The target is an LprI-like protein, annotated as containing the N-terminal domain of that lysozyme inhibitor family. The site addressed here is a largely helical surface with adjoining loops, one of them rich in glycine, and the binder is a 66-residue helical minibinder. All structures and binding outcomes described here are computed predictions, not measurements.

Target sequence: MKTAILTAAMVLAMPAFAFSQDKCYDDAKDQAALNECADAAFKKSDMKLNELYKQIEARLNDDADAKKLLIQAQRDWVKFRDAECSFQTAEAAGGSMMPMLVAQCMDSLAQARVKDFEGYLNCEEGDMSCPVPAAN

Starting binder sequence: VPLTDKVKFDIAYLVFEFNKDPDLAGELRSRFRSLSRPDQDILVEYLKDKLGPALFAAFLKAVRSD

Here is the predicted structure of the unmutated complex.
């Protein structure tokens, strides 16, 4: 799971017949600029995740117990994200590329969580396993 | 294979991935050995700062073994 998320997104999924989608990395002239590219990508996915969180929270306004469960789940997920990305990048300690690798890890996990939240917001009609009520 | 900035960045990232997946050893060695000897020396100096001590040691072991 974690290996496929990290490796598929950024470097090895773009074979010679595919074009590069990330001009920030192409234009970066040093590791500090590469670190900034990765940070910006994470901030973008984090913003999307927070937007979806607010939409889910709003659909739960009439269910205080479900809202408490959402708050705790997301709080624990942030702790997991930080711990997992510290674990995955520990061997890069002392290297100037470590901030880039941490940000890429966090971005990958945030994108996966975005897909989970998109699923919750778009359950099929009649899906009794859906944790989020339909929009009005 | 010319030692461009992109090749340098890709090899640094591949060392990180190789350290987690030893099956990438062949690809790492192949990319390194496709470089001219002077470019190999340039890459080694470049990677010293990028990788930190643990990954740099793993890189040297991988490309100097065989």
């Amino acid at each position: 799971m974690k290996t496929a998320i990290l490796t598929a997104a950024m470097v090895l999924a773009m074979p010679a017949f595919a074009f590069s989608q990330d001009k920030c990395y192409d234009d970066a002239k040093d590791q500090a600029a590469l670190n900034e590219c990765a940070d910006a990508a994470f901030k973008k996915s984090d913003m999307k995740l927070n937007e979806l969180y607010k939409q889910i929270e709003a659909r739960l306004n009439d269910d205080a117990d479900a809202k408490k469960l959402l708050i705790q789940a997301q709080r624990d997920w942030v702790k997991f994200r930080d711990a997992e990305c510290s674990f995955q990048t520990a061997e890069a300690a002392g290297g100037s590329m470590m901030p880039m690798l941490v940000a890429q890890c966090m971005d990958s996990l945030a994108q996966a969580r975005v897909k989970d939240f998109e699923g919750y917001l778009n359950c099929e009609e009649g899906d009794m396993s859906c944790p989020v009520p339909a929009a009005n | 294979v010319p030692l461009t900035d992109k090749v340098k960045f890709d090899i640094a990232y591949l060392v990180f991935e190789f350290n987690k997946d030893p099956d990438l050893a062949g690809e790492l060695r192949s990319r390194f050995r496709s470089l001219s000897r002077p470019d190999q020396d340039i890459l080694v100096e470049y990677l010293k700062d990028k990788l930190g001590p643990a990954l740099f040691a793993a890189f040297l072991k991988a490309v100097r073994s065989d």

In the starting design, binder helix 1 sets Phe9 against target Leu34, Ala12 against Met97, Tyr13 against Leu101, and Phe16 against Thr89 and Leu101. Further along, binder Asn19 and Lys20 hydrogen-bond to target Glu91 and Gln88. In helix 3, binder Asp49 and Lys50 pair with the target backbone around Ser96 and Met97, and Leu55 of helix 4 rests on target Glu91 and Ala92. Each variant is built on, and compared with, the working design, meaning the best one so far.

The variant p.Ala12Met/p.Lys50Gln weakens the modelled interaction. Binder Ala12 fits a methyl group against target Met97, where methionine may need too much room. Binder Lys50 lies against target Gln31 and hydrogen-bonds to it, in addition to its backbone pairing. The variant cannot be placed reliably on the target, so its contacts are unknown, and the two effects are not separated.

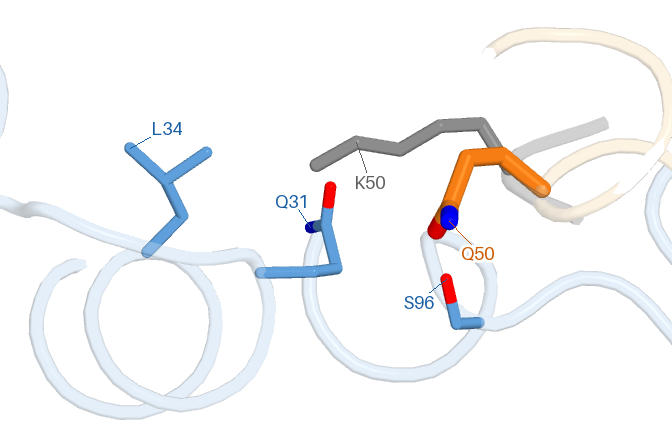
Binder p.Lys50Gln overlaid on the earlier pose near target Gln31, Leu34 and Ser96, with the old side chain gray, the new one orange and target residues blue. Dashes in these pictures mark polar contacts in a single prediction; the text counts only contacts that most of the models share.

With p.Lys20Gly, the modelled interaction gets weaker. Binder Lys20 leans on target Gln88 and hydrogen-bonds to its backbone. Glycine has no side chain for either role and tends to destabilize helices, and both effects could explain why no dependable pose emerges.

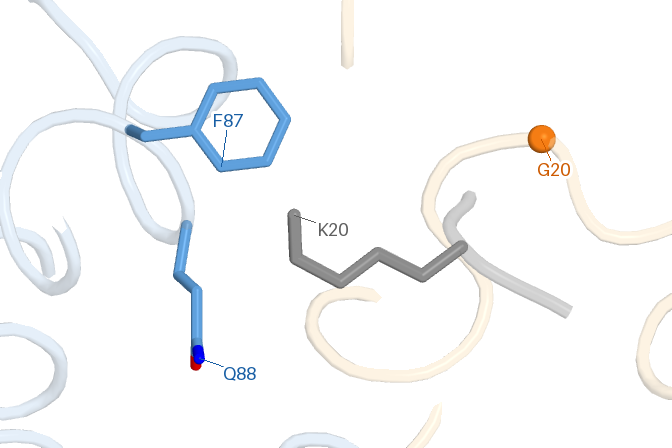
Binder p.Lys20Gly overlaid on the earlier pose, with target Phe87 and Gln88.

Combining p.Glu17Asn/p.Leu51Tyr/p.Gly52Trp gives a weaker modelled interaction. Binder Glu17 has no consistent target partner, while Leu51 and Gly52, at the turn after helix 3, only graze the target between Glu91 and Met97. Bulky aromatic rings may crowd this approach or distort the turn, but the variant's placement is too uncertain to tell.

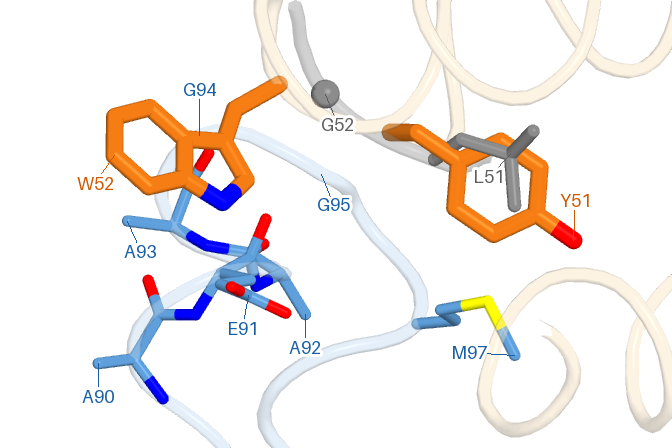
Binder p.Leu51Tyr/p.Gly52Trp overlaid on the earlier pose, with target Ala90 to Gly95 and Met97.

For p.Leu51Gln/p.Gly52Ser/p.Pro53Gln, the modelled interaction is also weaker. The original binder residues touch the target only lightly, Pro53 at target Ala93, and their replacements have no trustworthy pose. Glycine and proline often shape turns between helices, so the cost may lie in the binder's own geometry.

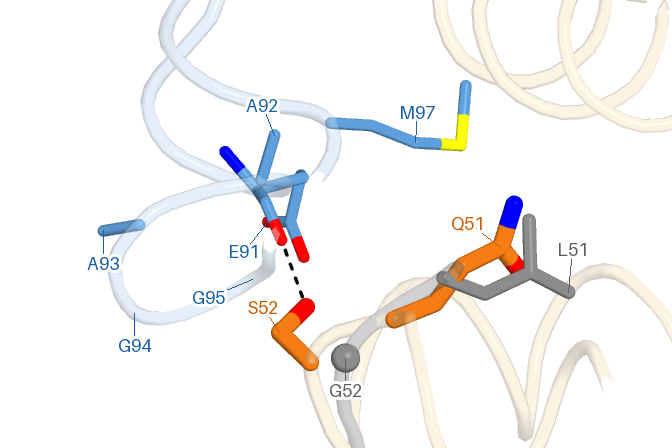
Binder p.Leu51Gln/p.Gly52Ser, with target Glu91 to Gly95 and Met97.

The mutations p.Asn19His/p.Lys20Arg/p.Leu51Asp together weaken the modelled interaction. They replace the binder's hydrogen-bonding partners for target Glu91 and Gln88 with larger residues, and put a carboxylate where Leu51 skims Glu91. Crowding and charge repulsion are both plausible, though the complex is too poorly defined to confirm either.

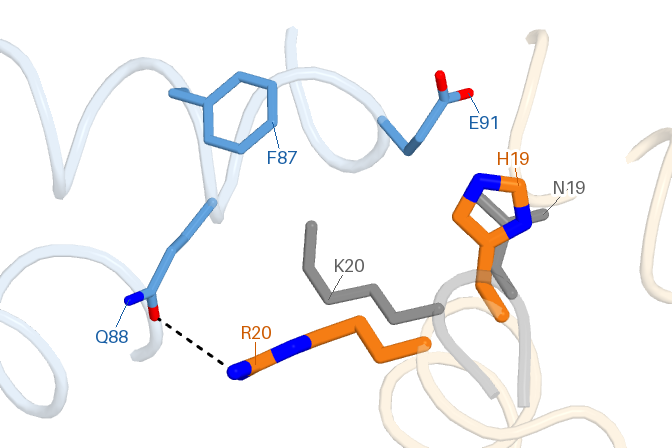
Binder p.Asn19His/p.Lys20Arg, with target Phe87, Gln88 and Glu91.

Under p.Glu17Gly/p.Asp49Glu/p.Leu55Lys, the modelled interaction loses strength. Binder Asp49 hydrogen-bonds to target Ser96, an arrangement the longer glutamate may not reproduce. Lysine brings a charge into the spot where Leu55 meets target Glu91 and Ala92, and glycine may loosen helix 1. No credible pose results, and no single mutation can be blamed.

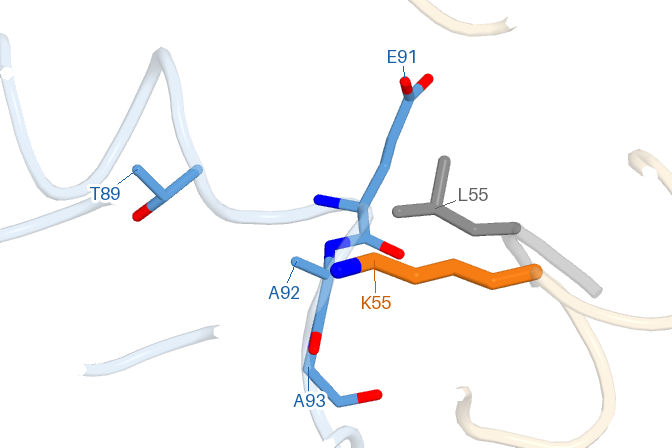
Binder p.Leu55Lys overlaid on the earlier pose, with target Thr89, Glu91, Ala92 and Ala93.

Introducing p.Phe16Trp/p.Pro53Gln/p.Leu55Arg leaves the modelled interaction weaker. Tryptophan may overfill the space binder Phe16 occupies against target Thr89 and Leu101, while arginine again swaps the nonpolar Leu55 for a long, charged side chain. Pro53 is lost as well, and without a reliable placement the cause stays open.

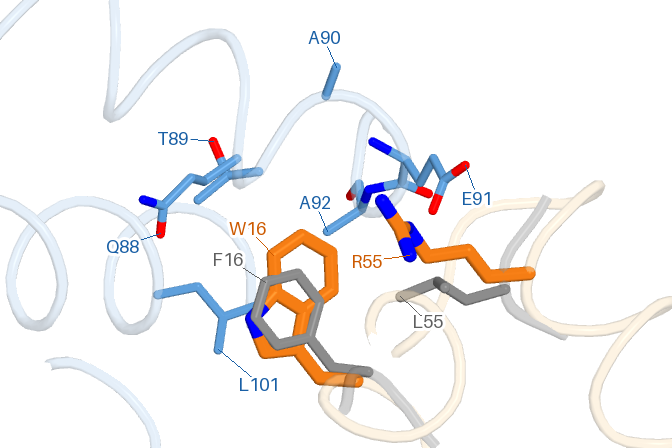
Binder p.Phe16Trp/p.Leu55Arg overlaid on the earlier pose, with target Gln88 to Ala92 and Leu101.

On its own, p.Ala12Val makes the modelled interaction weaker. A modest enlargement of the binder side chain facing target Met97 is enough to leave the pose uncertain. Valine is also less suited to helices than alanine, but a shortage of space would fit both this result and the variant carrying methionine here.

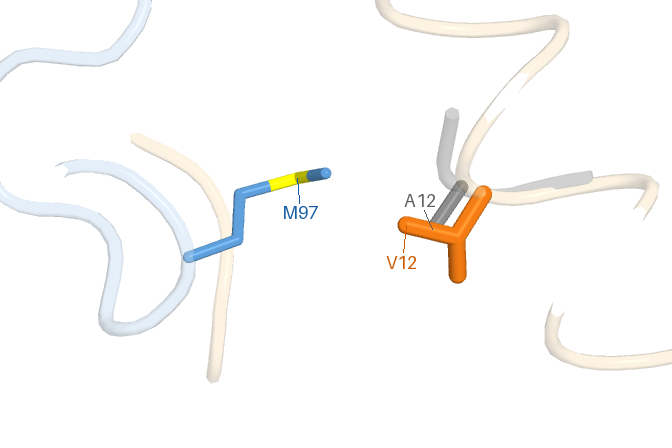
Binder p.Ala12Val overlaid on the earlier pose, with target Met97.

With p.Asn19Ser, the modelled interaction gets stronger. Binder residue 19 hydrogen-bonds to target Glu91 both before and after, so the contacts alone do not explain the gain. A compact hydroxyl may simply meet the carboxylate more comfortably than an amide does. This variant becomes the working design.

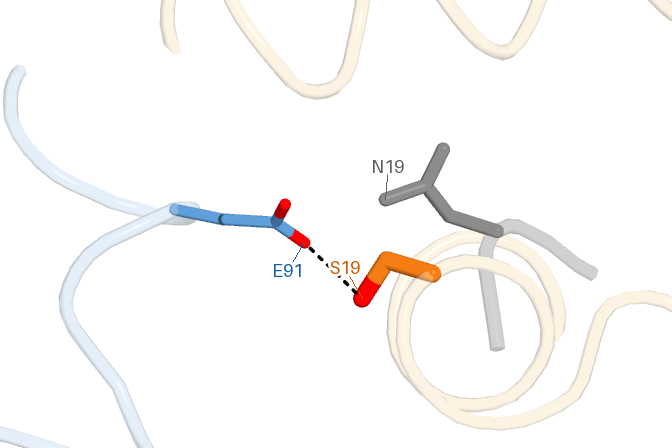
Binder p.Asn19Ser, with target Glu91.

The mutation p.Phe16Asn makes the modelled interaction far weaker. A small polar amide replaces the binder ring that covers target Thr89 and Leu101, and the binder no longer has a well-defined position. Since nothing else changes, the result suggests that this ring is a main anchor.

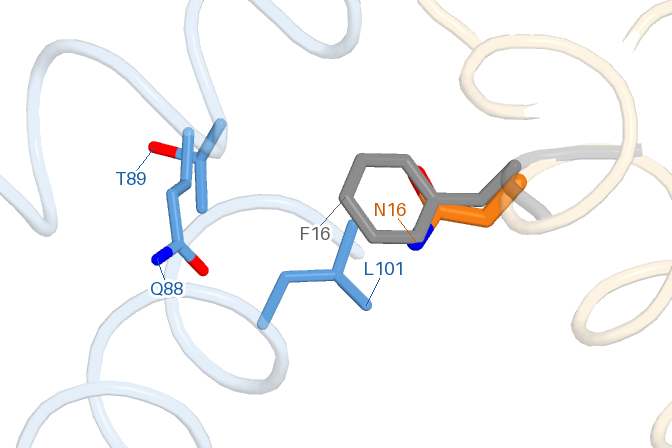
Binder p.Phe16Asn overlaid on the earlier pose, with target Gln88, Thr89 and Leu101.

At the same position, p.Phe16Tyr leaves the modelled interaction essentially unchanged. Binder Tyr16 keeps a ring on target Leu101 and gains a hydrogen bond to the Gln88 backbone, but gives up the packing against Thr89. The exchange appears roughly even, and the working design retains Phe16.

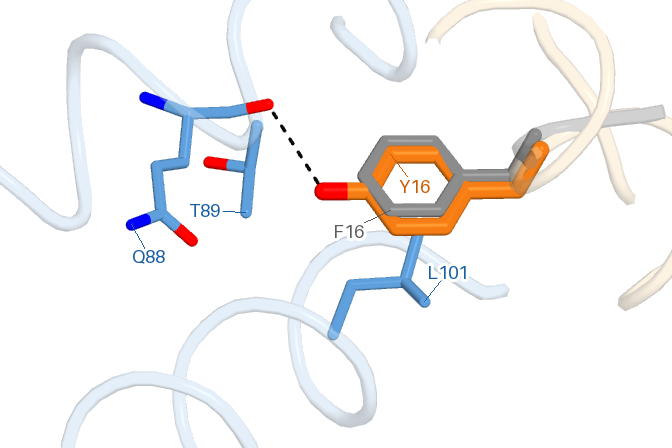
Binder p.Phe16Tyr, with target Gln88, Thr89 and Leu101.

The variant p.Phe9Trp/p.Asp10Val/p.Glu27Ser has a much weaker modelled interaction. Of these binder residues, only Phe9 makes a steady contact, with target Leu34, so a poor fit of the larger tryptophan is a natural suspect. However, replacing Asp10 in helix 1 and Glu27 in helix 2 also changes the binder's charge and possibly its stability, and there is no reliable pose to decide the matter.

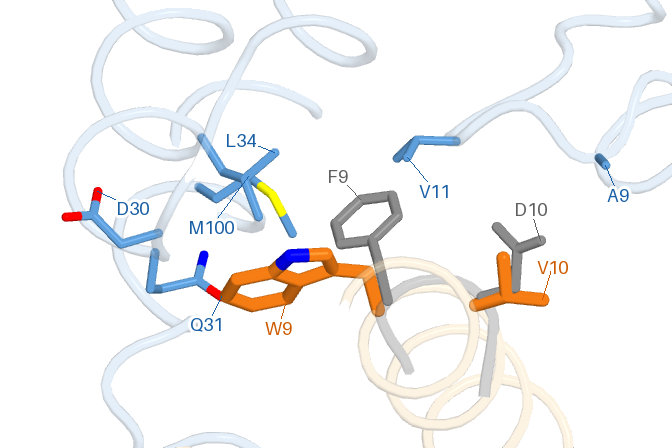
Binder p.Phe9Trp/p.Asp10Val overlaid on the earlier pose, with target residues including Asp30, Gln31, Leu34 and Met100.

Combining p.Tyr13Asn/p.Ile42Arg/p.Lys50Ala strengthens the modelled interaction. The pose shifts, and binder Asn13 lies against target Phe19, whereas Tyr13 lay against Leu101. Binder Ala50 loses the lysine's contacts with target Gln31 but keeps the backbone pairing with Ser96 and Met97. Binder Tyr46 now hydrogen-bonds to Gln31, perhaps using the vacated space, and binder Phe9 gains contact with target Asp30. Binder position 42, in helix 3, has no lasting target contact in either form. All three mutations are carried forward, with their individual effects unresolved.

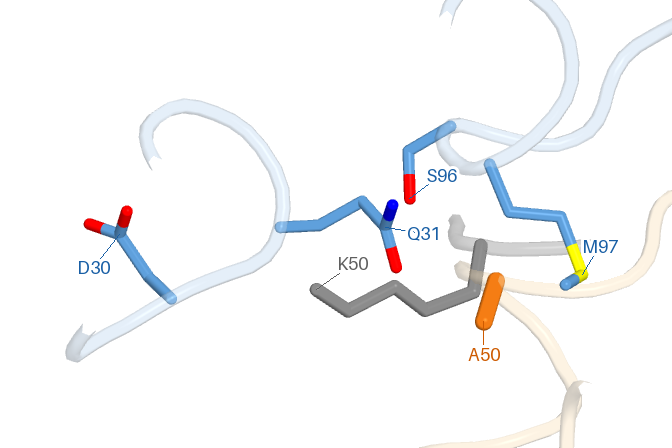
Binder p.Lys50Ala, with target Asp30, Gln31, Ser96 and Met97.

Reverting one of them, p.Asn13Tyr, makes the modelled interaction stronger still. In place of the asparagine's contact with target Phe19, binder Tyr13 spreads over target Met100 and Leu101 and hydrogen-bonds to Gln104. A ring with a polar tip seems well matched to this nonpolar patch and its polar edge. The preceding gain therefore appears to come from p.Ile42Arg, p.Lys50Ala or both, despite the loss of tyrosine. Tyr13 returns to the working design.

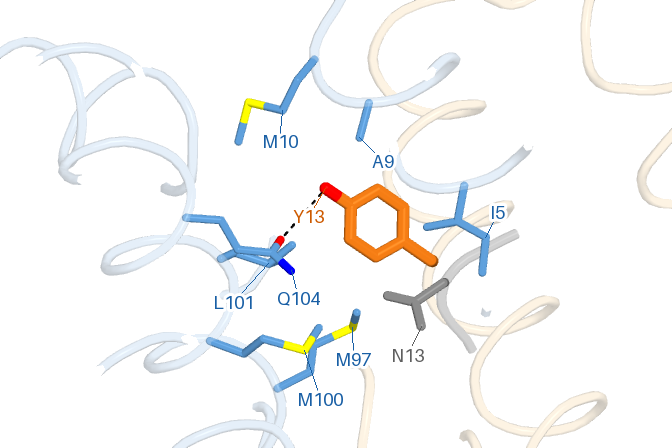
Binder p.Asn13Tyr, with target residues including Met97, Met100, Leu101 and Gln104.

For p.Phe16Tyr/p.Ala54Lys, the modelled interaction gets stronger. Binder Tyr16 again trades contact with target Thr89 for a hydrogen bond to the Gln88 backbone while staying on Leu101. Binder residue 54, in helix 4, only brushes target Glu91 as either alanine or lysine, although a positive charge could attract that carboxylate. Tyrosine alone makes little difference in the earlier background, but neither mutation is isolated in this one, so the credit goes to the pair. Both join the working design.

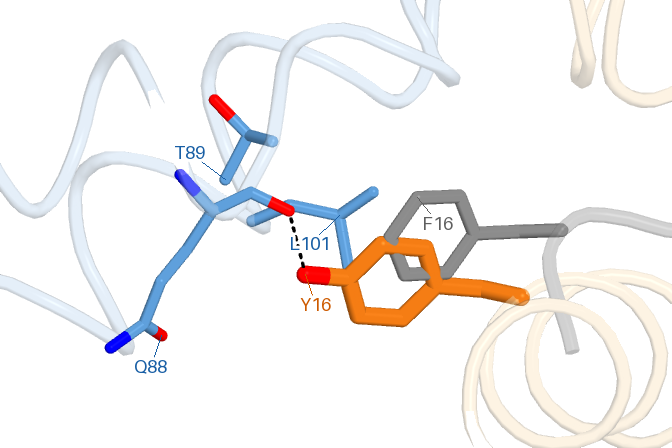
Binder p.Phe16Tyr beside target Gln88, Thr89 and Leu101.

With p.Asp5Glu/p.Asp10Glu, the modelled interaction stays about the same. Both helix 1 side chains lengthen and keep their charge. Binder residue 5 remains at the fringe of target Lys29, and residue 10, previously without a steady partner, just reaches target Ala16. A salt bridge also forms between binder Lys6 and target Asp26, with no evident net benefit. Neither mutation is kept.

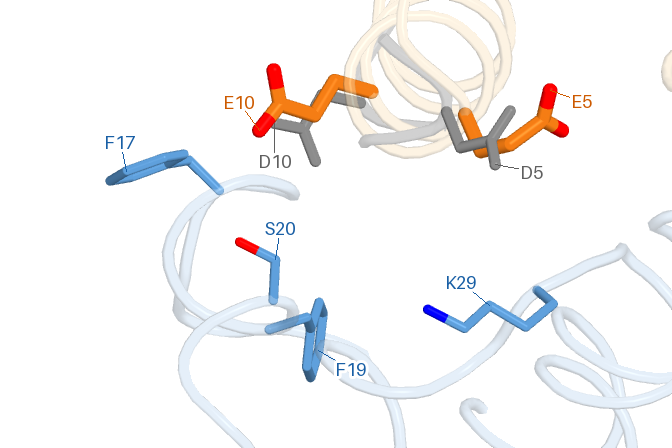
Binder p.Asp5Glu/p.Asp10Glu, with target Phe17, Phe19, Ser20 and Lys29.

The best design overall carries p.Phe16Tyr/p.Asn19Ser/p.Ile42Arg/p.Lys50Ala/p.Ala54Lys. Its modelled interaction is far stronger than that of the starting design, and its interface is predicted with confidence.

Final binder sequence: VPLTDKVKFDIAYLVYEFSKDPDLAGELRSRFRSLSRPDQDRLVEYLKDALGPKLFAAFLKAVRSD

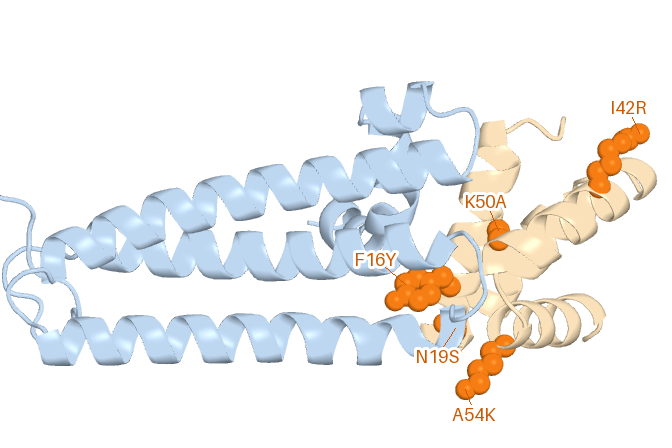
The whole final complex, with the target pale blue, the binder pale orange and side chains that differ from the start as orange spheres.

Against this target, the predictions favor a helix that lays aromatic rings and one very small residue across the nonpolar surface of target Leu34, Met97, Met100 and Leu101. The clearest preferences on the binder come from single mutations: alanine over valine at 12, tyrosine over asparagine at 13, and phenylalanine or tyrosine far over asparagine at 16. At the polar rim, they favor binder Ser19 opposite target Glu91 and binder Lys20 at the backbone of target Gln88. A second anchor is the backbone pairing of binder residues 49 and 50 with target Ser96 and Met97, for which alanine at 50 suffices, with binder Tyr46 engaging target Gln31. Binder Arg42 and Lys54 accompany predicted gains without separate evidence of their own.

The predictions argue against adding bulk at binder position 12, removing the rings at 13 and 16, or cutting Lys20 back to glycine. Less directly, because the evidence comes from combined mutations, they also favor keeping Phe9 and Asp49, preserving the turn formed by Leu51, Gly52 and Pro53, and avoiding a long, positively charged side chain in place of Leu55.